Antibody Fv variants against a phage tail protein

The target is a phage tail protein from Gammaproteobacteria: MRHLAIGDKVFAVSSDTPLTSFERRSSGSWNEVGLIGSARSEKVGRPLDFINISCKWLRDSAFDNVDDLRKMIDVPQQVSDGQGRNLGRWTIKSISEKRSAFINNGKAMVTNLDLGLQEYRGES

The starting Fv, with its heavy chain (HC) and light chain (LC) each numbered sequentially, is: VH: QITLKESGPTLVKPTQTLTLTCTVSGFSVSDAQMNWIRQPPGKALEWLGVIYGLADPAYNAAFMSRLTITKDNSKNQVVLTMNNMDPVDTATYYCARGLGPLVVNSFAYWGQGTLVTVSS VL: DIQMTQSPSSLSASVGDRVTITCKASQDINYFNAWYQQKPGKAPKLLIYDAEVRATGVPDRFSGSGYGTDFTFTISSLQPEDIATYFCQQANRQPLTFGQGTKLEIK

Folding the sequences together gives this model.
Amino acid sequence: MRHLAIGDKVFAVSSDTPLTSFERRSSGSWNEVGLIGSARSEKVGRPLDFINISCKWLRDSAFDNVDDLRKMIDVPQQVSDGQGRNLGRWTIKSISEKRSAFINNGKAMVTNLDLGLQEYRGES
Amino acid sequence: QITLKESGPTLVKPTQTLTLTCTVSGFSVSDAQMNWIRQPPGKALEWLGVIYGLADPAYNAAFMSRLTITKDNSKNQVVLTMNNMDPVDTATYYCARGLGPLVVNSFAYWGQGTLVTVSS
Amino acid sequence: DIQMTQSPSSLSASVGDRVTITCKASQDINYFNAWYQQKPGKAPKLLIYDAEVRATGVPDRFSGSGYGTDFTFTISSLQPEDIATYFCQQANRQPLTFGQGTKLEIK
């Protein structure tokens, strides 16, 4: 079944692009401010959320899918979860690709992928 | 210039299978989420489903048992197949696309629509 | 499924009038609300998305607002060409759902 969609790019077992993990981090608007002899909270603008995605893909077809994701770096996309819920807009900020389990023709049979996404709060 | 056009039969008998084709130009279906939406005469729009770039579909549960959406990237087409048609399925059928990668669920681009009548 | 309920179901107004249509979602849809205009025999035309953003080429007299469950669509000064049926939509989760429509007529 479908795990996630970044724009039109789907992460799913049926597409050989399953997720291993999904993590979203959110932070509040209050900061600690150091004062002489004390500390206190200061409300600032709410920090952007981050999503970290890990994948382990088994098959040589993964190479083209990672290239598609690289084309999305710094291009905001709508993200949806596997239930079709709109998670808002996000930008891929980092991609880490690790290939392993090479066979005689030089193909990697395992691809480990980590994506870092940052919340996008700009004009549509 | 972005265009979408639905084609297929306009009259279908009850129990028959409807097949509609959406042909697009000005963009590649491999780069877009393509939707099918229908409108019974005088009634609200009903979202049928979507097909994503890797040909992975998602369907409205109300139609899921008899609905198939596929795409052919080489022909730049999306195909709707709906089995076991009934007179209540009489509607204008549209293919549609969102505004762009930032706004995929608000439909800026529509085909002209095709009226499909289901009757004996 | 998220139900979208529009009010009123029909409406008559004079050219130059301010027209307001409301839409209520059965669940929180954040700002993921859109409005469409549909003339007889034509496909819907997107006017407003993200509750308040006008689509390209849409005149300034059309506007939207809202967040959560209550959304409003306004035509600030009705023109003769605005005769149509107007639909709200939630774009928050599948299945995507539309209101029943508001038929707008000129007196």

All structures here are predicted, and the binding outcomes come from scoring their interfaces rather than from measurement.

The first candidate, LC p.Gln94Thr in CDR-L3, scores level with the starting design. Threonine gives up glutamine's packing against target Gly84 but keeps the hydrogen bond between the two backbones, which suggests that the main chain matters more here. The starting design remains the parent sequence, meaning the best so far.

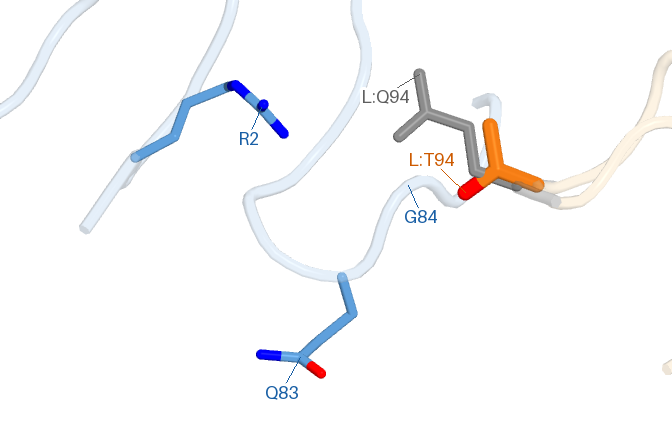
LC p.Gln94Thr, with the old side chain in gray, the new one in orange, and target Arg2, Gln83 and Gly84 in blue. Here and below, any dashes link polar atoms that lie close in one sampled model; some don't hold up in repeat predictions, and the text doesn't count them.

LC p.Phe32Leu in CDR-L1 is a poorer predicted binder and is dropped. Phenylalanine rests against target Asn86, whereas the leucine variant cannot be placed reliably. The flat ring may offer a surface that a branched side chain cannot match.

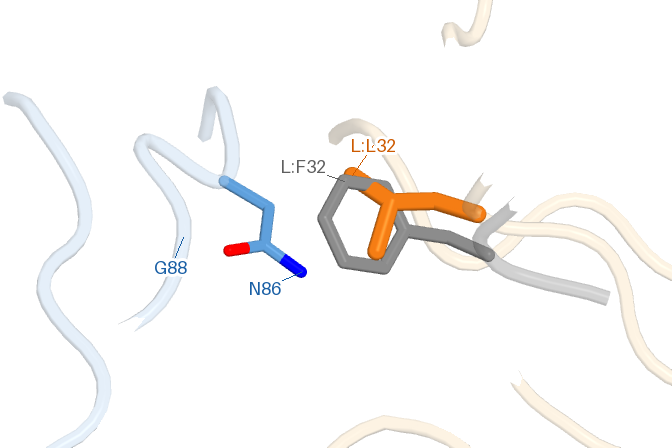
LC p.Phe32Leu beside target Asn86 and Gly88.

With HC p.Asp56Phe in CDR-H2, predicted affinity is higher, and this candidate becomes the parent sequence. Aspartate forms a salt bridge with target Arg2 and touches Val10; phenylalanine lies against both and reaches target Ala12. Arg2 also trades a hydrogen bond to the HC Pro57 backbone for one to LC Gln94. Broader nonpolar contact seems to outweigh the lost charge pair.

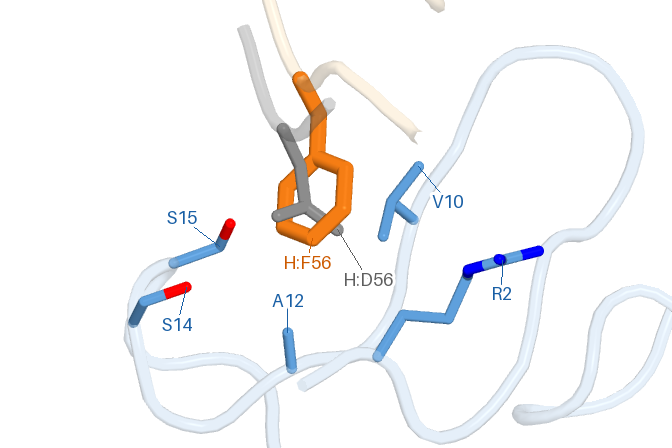
HC p.Asp56Phe with target Arg2, Val10 and Ala12.

HC p.Leu102Tyr in CDR-H3 leaves the score about the same, so leucine stays. Leucine contacts target Pro76, Gln77, Arg89, Tyr120 and Ser124, and its backbone hydrogen-bonds to Arg89. Tyrosine retains only the packing with Pro76 and Arg89, though new contacts from HC Leu54, Phe56 and Pro101 may compensate.

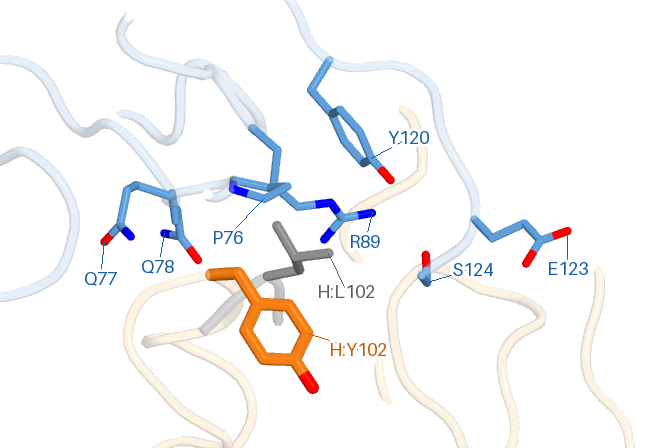
HC p.Leu102Tyr among target Pro76, Gln77, Arg89, Tyr120 and Ser124.

HC p.Gly53Ala in CDR-H2 scores far below the parent sequence and is discarded. Glycine only grazes target Asp8, and the alanine variant has no dependable modelled arrangement, so contacts do not explain the drop. Possibly there is no room for a methyl group, or the loop needs backbone angles that favor glycine.

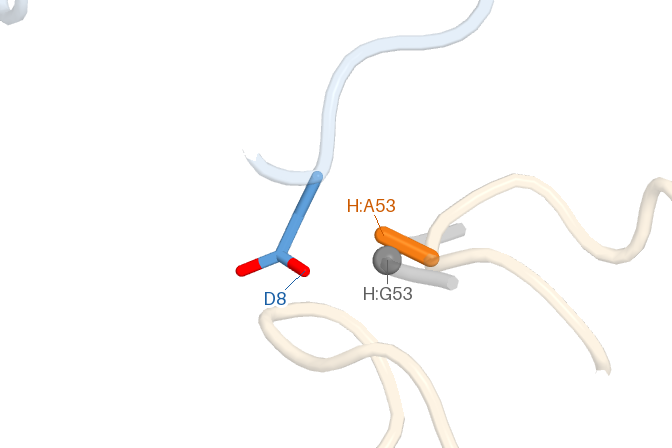
HC p.Gly53Ala next to target Asp8.

Predicted affinity is essentially unchanged by HC p.Ser30Arg in CDR-H1, which is not kept. Serine makes only marginal contact with target Asp8, while arginine reaches target Asp68 to form a salt bridge. The cost of desolvating and ordering a long side chain may cancel that gain.

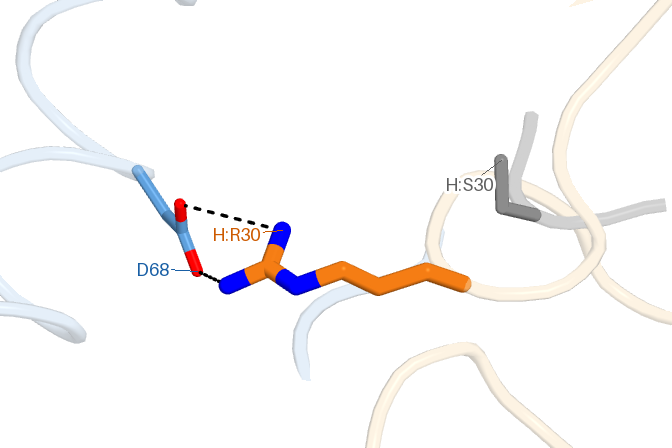
HC p.Ser30Arg with target Asp68.

HC p.Ala32Arg, in the same loop, is superior by the score and joins the parent sequence. Alanine hydrogen-bonds to target Asp8 through its backbone, whereas arginine makes a salt bridge with it. Asp8 also gains packing from HC Gln33 and a backbone-to-backbone hydrogen bond with HC Gly53, so the benefit may come from several residues settling around one acid.

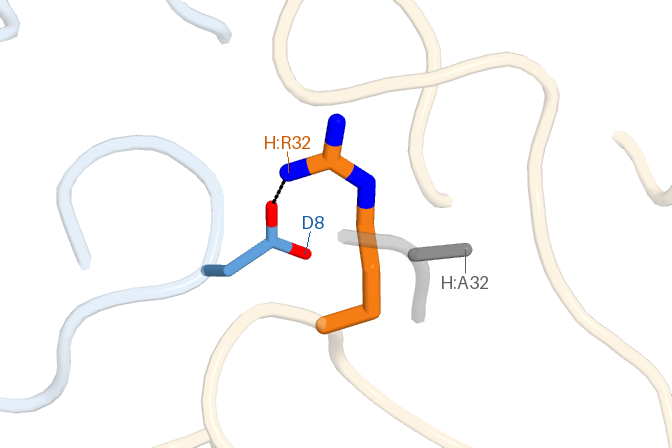
HC p.Ala32Arg beside target Asp8.

HC p.Gln33Arg, also in CDR-H1, is about as likely to bind as the parent sequence, by the model, and glutamine stays. Both residues hydrogen-bond to the backbone of target Gly7, lie against target Asp8 and bond to it through their own backbone. Nearby contacts shuffle, but the added charge finds no salt bridge.

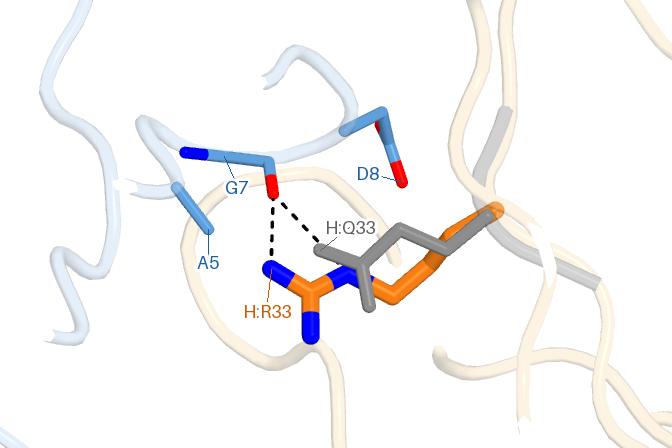
HC p.Gln33Arg with target Ala5, Gly7 and Asp8.

HC p.Leu54Asn in CDR-H2 gives a better predicted binder and is carried forward. Leucine touches target Val10 and Ser15. Asparagine sits against target Lys9 and Val10 and hydrogen-bonds to the Val10 backbone, plausibly satisfying a polar group on that strand as leucine cannot. Elsewhere, LC Tyr49 gains a hydrogen bond to the backbone of target Ser124.

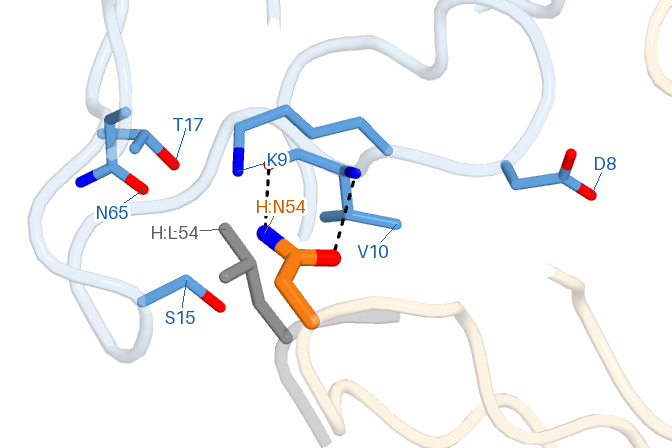
HC p.Leu54Asn near target Lys9, Val10 and Ser15.

At the same position, HC p.Asn54Asp roughly ties with the new parent sequence, which keeps asparagine. Aspartate still touches target Val10, but loses the Lys9 contact and hydrogen-bonds to target Ser15 instead of the Val10 backbone. The site appears to suit a small polar residue with either partner.

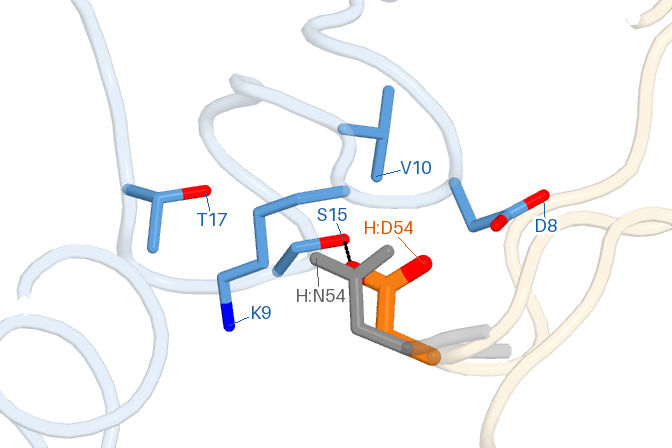
HC p.Asn54Asp near target Lys9, Val10 and Ser15.

The framework mutation LC p.Tyr49Phe makes no real difference to the score and is left out. Removing the hydroxyl replaces the hydrogen bond to the target Ser124 backbone with simple packing. That bond, at the very end of the target chain, seems to be worth little.

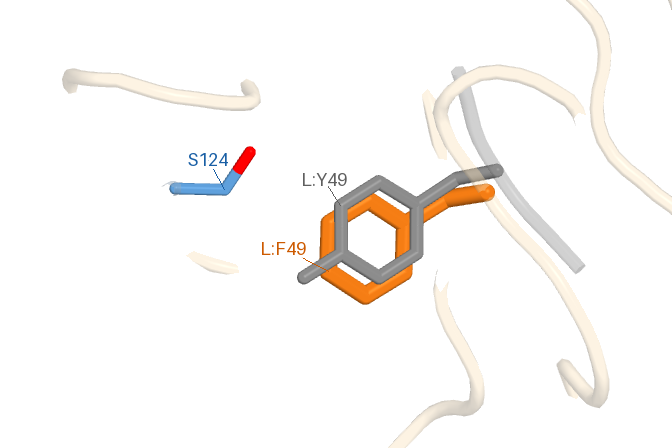
LC p.Tyr49Phe beside target Ser124.

Predicted affinity is much lower with HC p.Tyr52Arg in CDR-H2, so tyrosine remains. Tyrosine covers target Ala5 and Val10 and hydrogen-bonds to target Arg2. Arginine keeps only Ala5 of these and bonds to the backbone of target Asp81, while HC Phe56 loses contact with target Met1 and Arg2. A positive charge probably fits badly on a nonpolar patch beside another arginine.

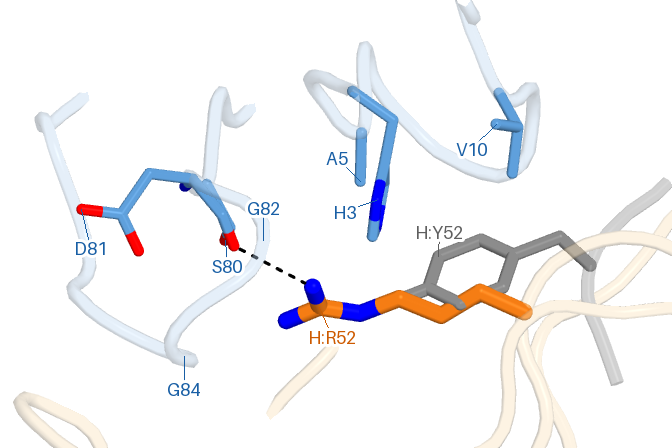
HC p.Tyr52Arg with target Ala5, Val10 and Asp81.

HC p.Arg32Lys scores on a par with the parent sequence and does not replace it. Lysine preserves the salt bridge from CDR-H1 to target Asp8, suggesting that positive charge matters more here than arginine's particular shape.

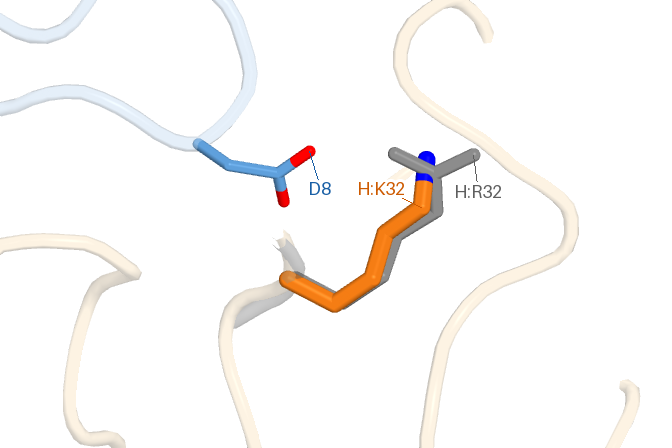
HC p.Arg32Lys next to target Asp8.

HC p.Val103Tyr in CDR-H3 is neither a better nor a poorer predicted binder, and valine stays. Valine only skims target Gln78, Arg89 and Ser124. Tyrosine leans on Arg89, but Ser124 loses its contacts with HC Leu102, LC Tyr49 and LC Asp50, in what looks like an even trade.

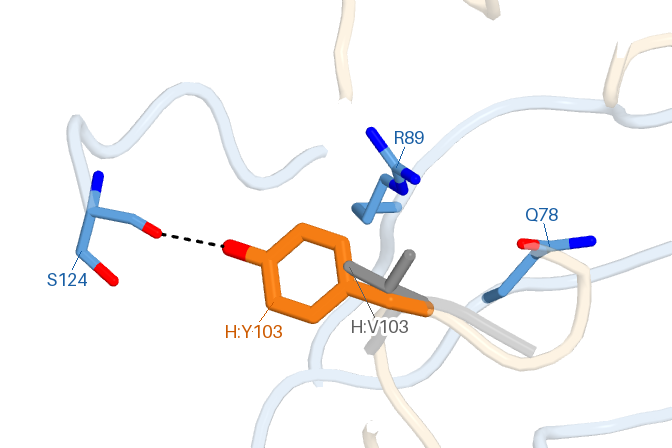
HC p.Val103Tyr with target Gln78, Arg89 and Ser124.

HC p.Leu102Asp in CDR-H3 is more likely to bind, by the model, and is adopted. Like leucine, aspartate lies against target Pro76 and Arg89. It gives up target Tyr120 but touches Gln77, hydrogen-bonds to Ser124 and forms a salt bridge with Arg89, while LC Asp50 loses its own bonds to those last two residues. Since tyrosine brings no gain here, complementary charge seems more useful than bulk.

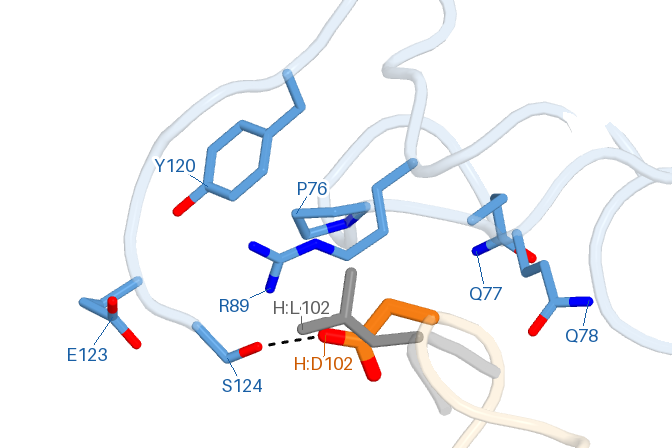
HC p.Leu102Asp among target Pro76, Gln77, Arg89 and Ser124.

The best design overall is HC p.Ala32Arg + p.Leu54Asn + p.Asp56Phe + p.Leu102Asp, with the LC unchanged. It scores far above the starting design, and its interface is predicted with confidence. Its sequence is: VH: QITLKESGPTLVKPTQTLTLTCTVSGFSVSDRQMNWIRQPPGKALEWLGVIYGNAFPAYNAAFMSRLTITKDNSKNQVVLTMNNMDPVDTATYYCARGLGPDVVNSFAYWGQGTLVTVSS VL: DIQMTQSPSSLSASVGDRVTITCKASQDINYFNAWYQQKPGKAPKLLIYDAEVRATGVPDRFSGSGYGTDFTFTISSLQPEDIATYFCQQANRQPLTFGQGTKLEIK

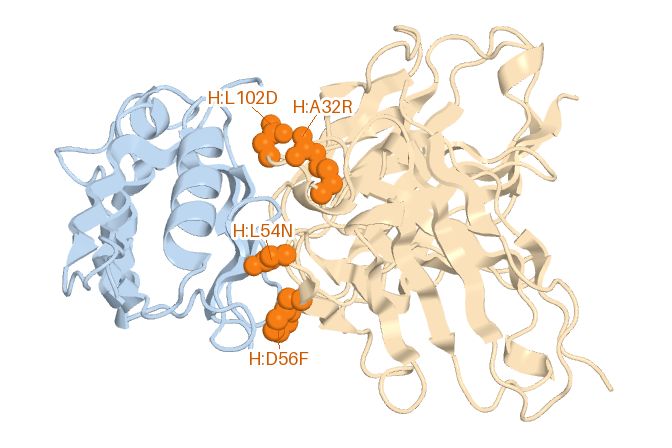
The whole final complex, with the target in pale blue, the binder in pale orange and the side chains that differ from the start as orange spheres.

Along the target's N-terminal stretch, the predictions favor a positive side chain at HC 32 to pair with target Asp8, glycine at HC 53, and a small hydrogen-bonding residue such as asparagine or aspartate at HC 54. They also favor aromatic rings at HC 52 and 56, which together cover target Met1, Arg2, Ala5, Val10 and Ala12.

Across the rest of the site, they favor aspartate at HC 102 facing target Arg89, and phenylalanine at LC 32 against target Asn86 and Gly88. Backbone hydrogen bonds complete the modelled interface, from HC Pro101 and Val104 to target Gln78, and from LC Ala91, Asn92 and Gln94 to target Asn86 and Gly84.

By the model, the changes to avoid are enlarging HC Gly53 even to alanine, putting arginine at HC 52, and exchanging the LC Phe32 ring for leucine. Arginine at HC 30 or 33 and tyrosine at HC 102 or 103 are tolerated but bring no predicted gain, so an extra charge or ring appears to help only where its surroundings suit it.